Student: The target is the transcriptional regulator MraZ from Opitutaceae: MTPQGTAVYSGEYRHALDDKNRLTIPSPWRTPAAIGVSFLAVPQHDDEGNRFIAVLTPAKVASIHAKSDQIPISNVKGRQALARFFSKSKDFSYDKQGRAAISPDHCEHAGITRDAVLVGSMDNFFIYSPETWARISKPEADDNSVLAQLGI

The starting design is an 81-residue minibinder: SKEIRKIRKLAYESAQLIEQIQRGINPEENLKKLKKLLKKLKKLIKKEGLEDSRYFQIYKYFDGEYELLKEQYEEEQRRNQ

Predicted structure:
Amino acid sequence: MTPQGTAVYSGEYRHALDDKNRLTIPSPWRTPAAIGVSFLAVPQHDDEGNRFIAVLTPAKVASIHAKSDQIPISNVKGRQALARFFSKSKDFSYDKQGRAAISPDHCEHAGITRDAVLVGSMDNFFIYSPETWARISKPEADDNSVLAQLGI
Amino acid sequence: SKEIRKIRKLAYESAQLIEQIQRGINPEENLKKLKKLLKKLKKLIKKEGLEDSRYFQIYKYFDGEYELLKEQYEEEQRRNQ
Repeated sequence: MTPQGTAVYSGEYRHALDDKNRLTIPSPWRTPAAIGVSFLAVPQHDDEGNRFIAVLTPAKVASIHAKSDQIPISNVKGRQALARFFSKSKDFSYDKQGRAAISPDHCEHAGITRDAVLVGSMDNFFIYSPETWARISKPEADDNSVLAQLGI
Repeated sequence: SKEIRKIRKLAYESAQLIEQIQRGINPEENLKKLKKLLKKLKKLIKKEGLEDSRYFQIYKYFDGEYELLKEQYEEEQRRNQ
């Protein structure tokens, strides 16, 4: 019996952006409490240079804030990495119809023009261009082995 | 500052309690703890004048999650009686 009070970020959803650069957040990923609340959209890339946007929940942002307080003042490299992480990040929120705008800079980063693919990752979701997701979405032979190394 | 660090700590602890309740871990006790933490978090954010900050948005989000989890727990208790 899974509680029905929180968003569960799973699945894959495709949407065309409207004339205001908005896409629809899947209804399973929405709660009434989150309407108008700022998630954090972070431009990212993987080890192969594929570009996407990570959308972090308020809970994840709270975790990052608390952990940043644990970085010693002498760890200049860590503090600079964190500053770079936040420097290109933007607020991301959806309205009561589930529409959320993506900034032009983030669309350019991820190669998003007309269509976006939203992919759940349990704690977060990602926004890809359809071309990027097509390249990386195929299962790989070692997927189960990799997941087992993560304790899944 | 000390006050900001305390706000961040309370927010993180609130997020942990929400996760525990979602997993069914001591939900009655943890709902009570969460209510107390959120009350303290709200008061501290307001005392510091941070109602226009991301901290207050995080508080509102957690408060909404608390209400949904509380109602879900109470409905489950009615069905189990």

Where do they meet?

Tutor: Binder helices 1 and 3 lie against a target helix spanning P58 to D69. Helix 3 also reaches the target's A34 to F39 stretch, and both touch its N-terminal loop around T6. These structures, like every shift in binding we discuss, are predictions rather than measurements. Each mutant is built on the best design so far, the template, and compared with it.

Student: What does R8L do in binder helix 1?

Tutor: Predicted affinity falls sharply. R8 rests against target H65 and forms a salt bridge with target D69. Leucine has no polar group to offer that acid, which may be why the mutant cannot be placed reliably.

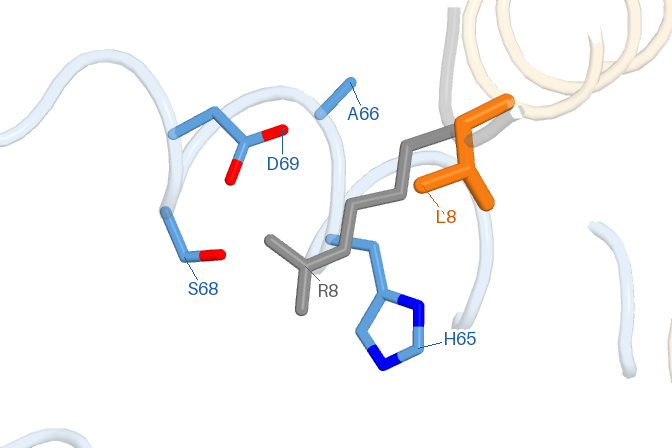
R8L beside target H65 and D69, with the old side chain gray, the new one orange and target residues blue. Dashes in these pictures mark polar contacts in a single prediction; only those that persist from model to model count as bonds in the text.

Student: And Q22K, further along that helix?

Tutor: Predicted affinity rises, and this mutant becomes the template. Lysine still touches target T6 but lacks glutamine's hydrogen bond to it, while binder F62 gains contact with target P58. The benefit may come from that extra packing.

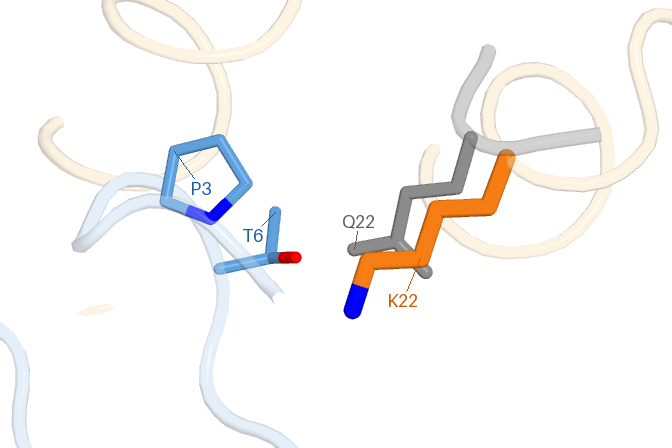
Q22K near target P3 and T6.

Student: What about Y61H in helix 3?

Tutor: It brings a large decrease in predicted affinity. Y61 lies against target A34 and P58, both nonpolar. The smaller, more polar histidine probably covers them poorly, and no dependable pose emerges.

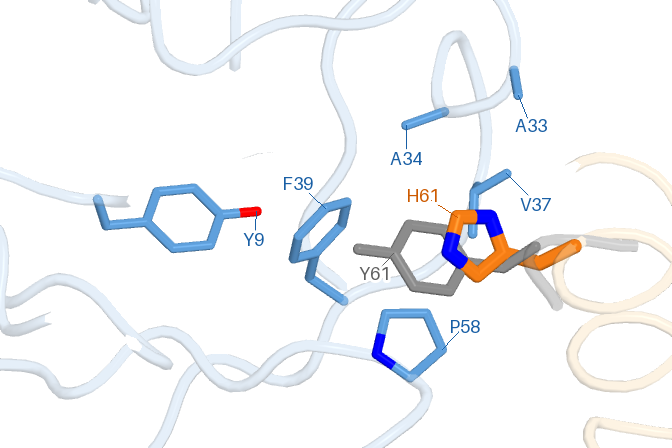
Y61H among target A34, V37, F39 and P58.

Student: How does R8H fare?

Tutor: Predicted affinity increases, so H8 is kept. The salt bridge gives way to hydrogen bonds with target D69 and the backbone of target H65, and binder I58 now meets target V61. Hydrogen bonding here seems able to replace a full positive charge.

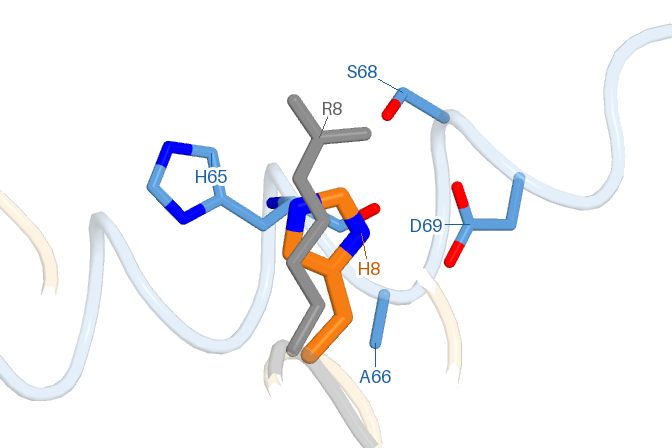
R8H next to target H65 and D69.

Student: What happens with R54M in helix 3?

Tutor: Predicted affinity falls, and the template keeps R54. Arginine hydrogen-bonds to target S38 and pairs with target D91. Methionine trades these for contact with target H65, apparently a poor exchange here, and binder K22 loses touch with target T6.

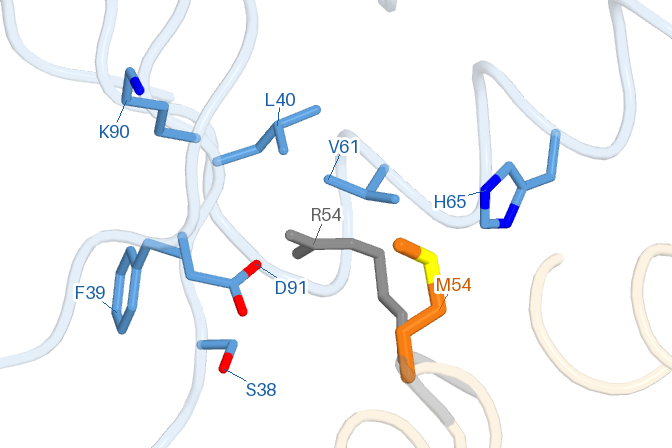
R54M with target S38, H65 and D91.

Student: Suppose K22E, Q57V, Y61Q and E75S come together?

Tutor: Predicted affinity decreases steeply, leaving the binding mode uncertain. In the template, K22 engages target G5 and T6, Q57 touches target S38, and Y61 covers target A34, V37 and P58, while E75 has no lasting contact. Losing the aromatic ring is a plausible cause, though not an isolated one.

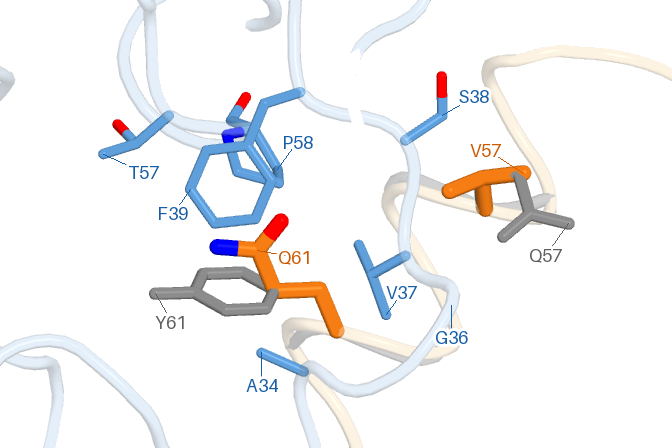
Y61Q and Q57V overlaid on the template's pose, near target A34, S38 and P58.

Student: And H8Y, Q57Y, F62M and L69S?

Tutor: There is a large fall in predicted affinity, with no trustworthy pose. Bulky tyrosines may disturb H8's hydrogen bonds or crowd target S38, and methionine replaces a ring lying on target P58, A59 and A62. Binder L69 only grazes target G5 in the template. The blame cannot be divided.

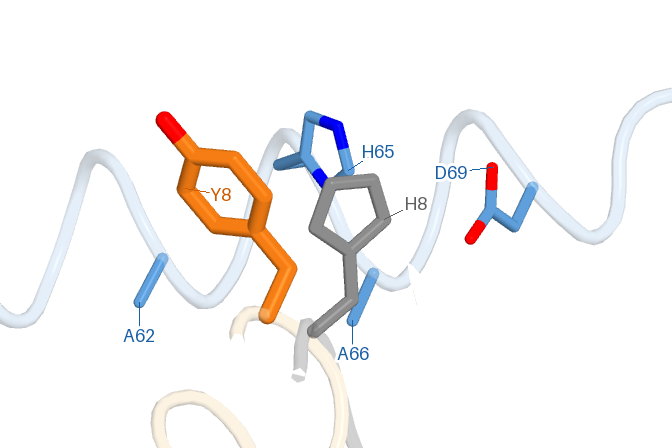
H8Y beside target H65, A66 and D69.

Student: What of A15Q, R54Q, Y61E and F62M?

Tutor: Predicted affinity falls far below the template's, and the mutant has no clear placement. Polar groups replace A15, which faces target A59, and Y61, which covers a nonpolar patch. Glutamine also cannot keep R54's salt bridge to target D91. Any of the changes could contribute.

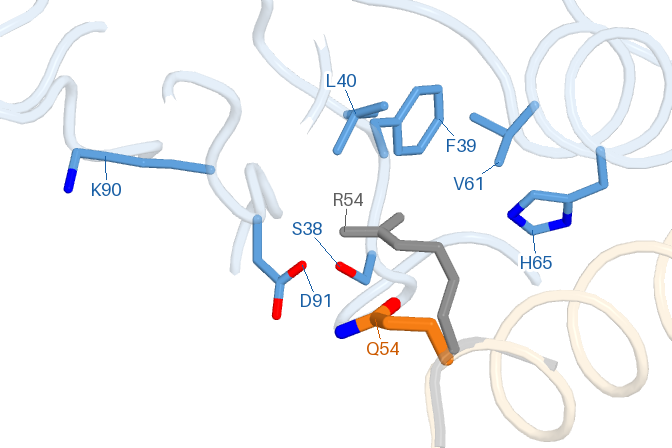
R54Q overlaid on the template's pose, near target S38 and D91.

Student: How about L37T, Y55E and F62L?

Tutor: Predicted affinity rises, and all three enter the template. L62 keeps only target A59 of phenylalanine's partners, E55 merely brushes target H65 where tyrosine rested, and position 37 in helix 2 has no stable contact either way. Binder I58 gains target A62 and binder L68 gains target T6, while Y61 loses target V37. Helix 3 may settle differently, but the contacts give no clear explanation.

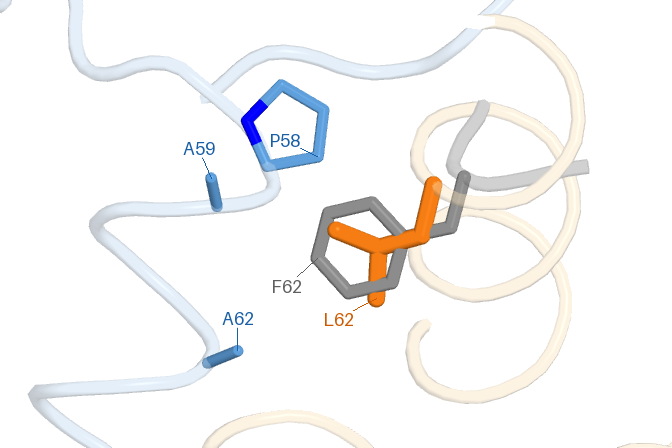
F62L facing target P58, A59 and A62.

Student: What do R5L, H8Y, R54A and L69F give?

Tutor: A steep decrease in predicted affinity, and no reliable complex. The template's R5 and H8 both meet target D69, R54 pairs with target D91, and L69 touches target T6. Removing both arginines from beside target acids may hurt, as may the larger rings.

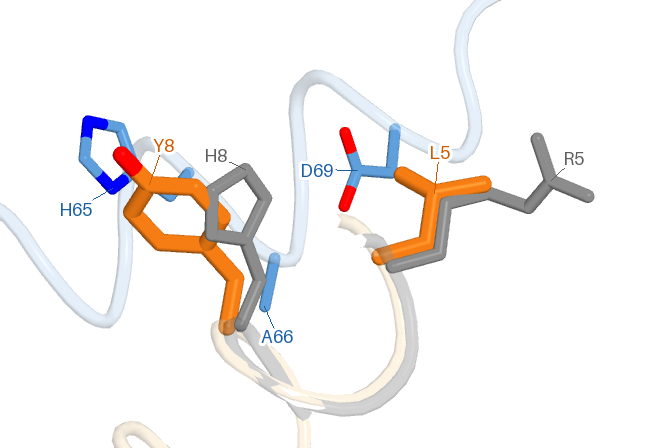
H8Y and R5L overlaid on the template's pose, by target H65 and D69.

Student: And R5K, A15L, R54M and L68I?

Tutor: Predicted affinity increases, making this the template. K5, L15 and I68 keep their predecessors' target partners: D69, A59, and the group of G5, T6 and T31, respectively. M54 gives up the salt bridge and nestles against target S38, P58 and V61. Binder H8 gains a hydrogen bond to target H65, and Y61 takes over from L62 on target A59.

R54M alone lowers predicted affinity in the earlier template, where methionine meets target H65 instead. Its value may depend on its surroundings, or the other changes may outweigh its cost.

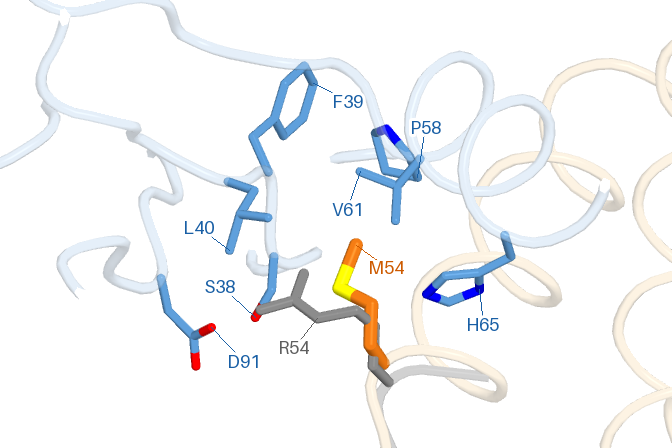
R54M among target S38, P58, V61 and D91.

Student: What follows from P27V, M54R, E55H and D63K?

Tutor: Predicted affinity is essentially unchanged, so the template stays. Arginine recovers its bonds to target D91 and the S38 backbone, in place of methionine's packing. H55 has less contact with target H65 than E55 does, and H8 loses its hydrogen bond to that residue. Binder positions 27 and 63 make no persistent contact. Gains and losses may cancel.

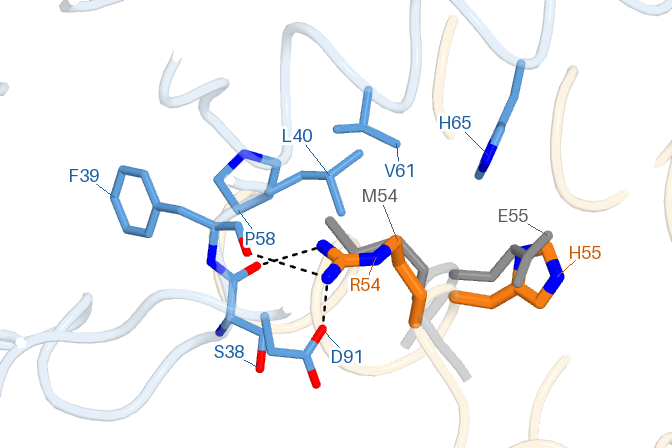
M54R and E55H near target S38, H65 and D91.

Student: What does I68T do?

Tutor: Predicted affinity decreases greatly. I68, in helix 3, sits against target G5, T6 and T31. Threonine is similarly branched but smaller and polar, and gives no convincing pose, suggesting that these loops need nonpolar bulk.

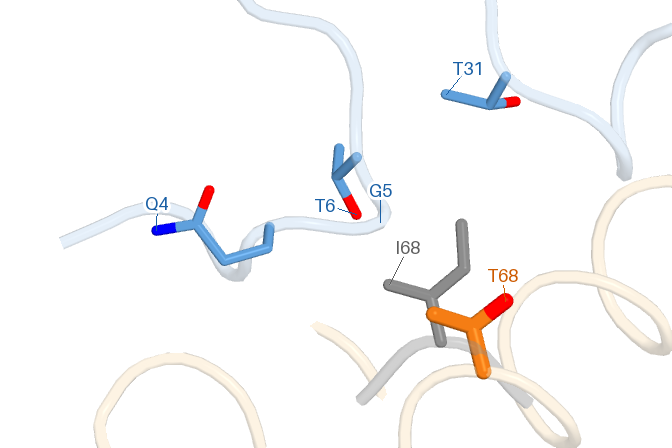
I68T beside target G5, T6 and T31.

Student: And K5Y, Q57R, Y61T and I68Q?

Tutor: Predicted affinity falls heavily, and the placement becomes doubtful. The template's Y61 hydrogen-bonds to target Y9 and contacts target A34, F39, P58 and A59, a span threonine is unlikely to cover. Position 68 turns polar too, and contacts with target D69 and S38 may suffer.

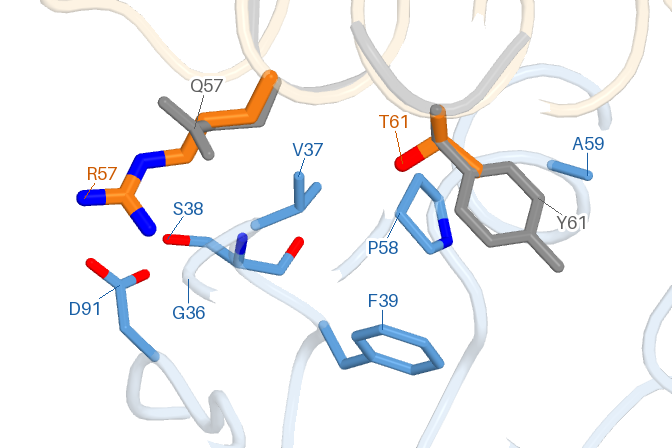
Y61T and Q57R overlaid on the template's pose, near target S38, F39 and P58.

Student: How do E55Y, Q57N and Y73W fare?

Tutor: The mutant shows a large decrease in predicted affinity, with no settled pose. Q57 hydrogen-bonds to the backbone of target S38, which the shorter asparagine may not reach. Earlier templates tolerate Y55, and Y73 has no regular target partner, so Q57N is the natural suspect, though unproven.

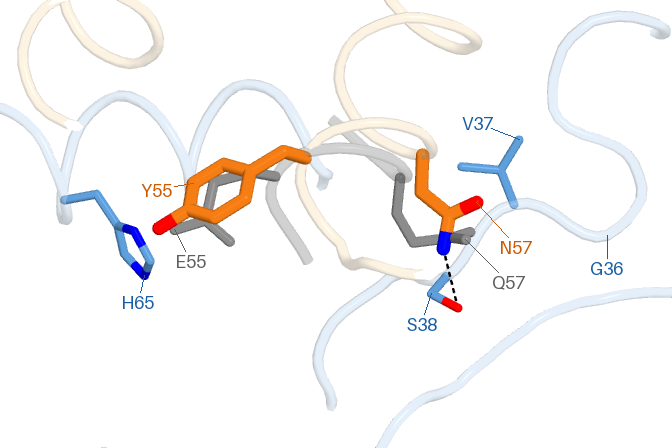
Q57N and E55Y with target S38 and H65.

Student: What about K5R, Q57Y, I58Q and Q72E?

Tutor: Predicted affinity falls a long way, and the complex is poorly defined. I58 fits against target P58, V61 and A62, a nonpolar surface that probably suits glutamine badly. Hydrogen bonds from Q57 and Q72 to the target backbone at S38 and Q4 are also at risk. K5R simply restores the starting residue.

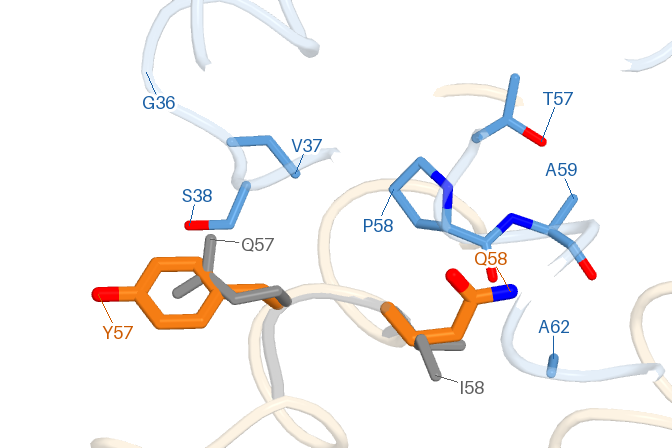
I58Q and Q57Y overlaid on the template's pose, by target S38, P58 and A62.

Student: And M54L?

Tutor: Predicted affinity decreases sharply. Methionine's flexible chain reaches target S38, P58 and V61, and branched leucine may not fit the same space. Without a credible pose for the mutant, that remains an inference.

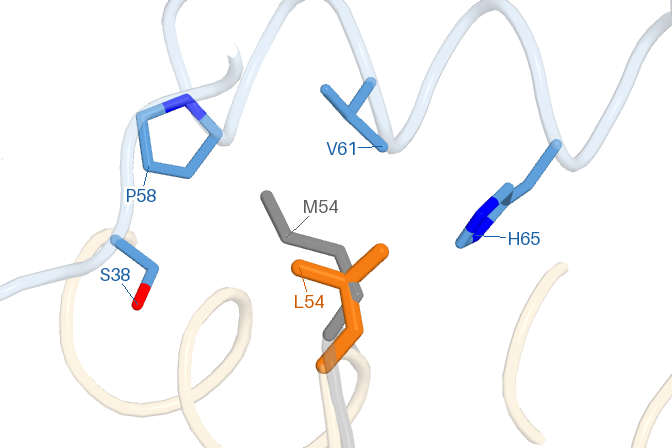
M54L among target S38, P58 and V61.

Student: What happens with Y12R in helix 1?

Tutor: It causes a large fall in predicted affinity. Y12 lies over target S63 and A66, small residues that leave room for a flat ring. Charged, flexible arginine probably covers them less well, and its own contacts cannot be assigned.

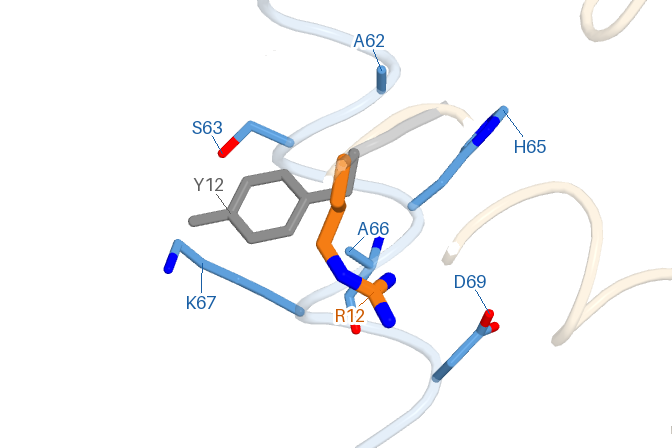
Y12R overlaid on the template's pose, near target S63 and A66.

Student: Which design is best overall?

Tutor: The one carrying R5K, R8H, A15L, Q22K, L37T, R54M, Y55E, F62L and L68I. Its predicted affinity is far above the starting design's, and its interface is modelled with confidence. Its sequence is: SKEIKKIHKLAYESLQLIEQIKRGINPEENLKKLKKTLKKLKKLIKKEGLEDSMEFQIYKYLDGEYEILKEQYEEEQRRNQ

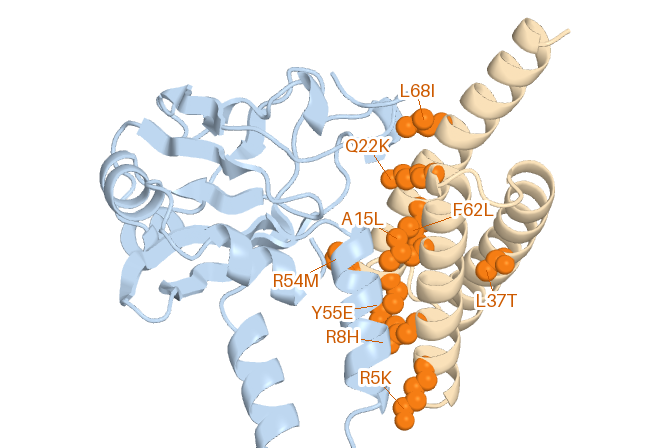
The final complex, with the target pale blue, the binder pale orange and side chains that differ from the start as orange spheres.

Student: So what does this target want from a binder?

Tutor: The predictions favor a nonpolar center with polar contacts around it. On binder helix 3, that means tyrosine at 61 over target A34, F39 and P58, and a sizeable aliphatic residue at 68 against target G5, T6 and T31. Isoleucine at 58 and backbone-binding glutamines at 57 and 72 also look useful, though they change only in combinations. Position 54 accepts methionine or arginine, depending on context.

On helix 1, they favor histidine at 8, hydrogen-bonding to target H65 and D69, tyrosine at 12 over target S63 and A66, and lysine at 22 beside target T6. They disfavor leucine at 8 or 54, arginine at 12, and smaller polar side chains at 61 or 68.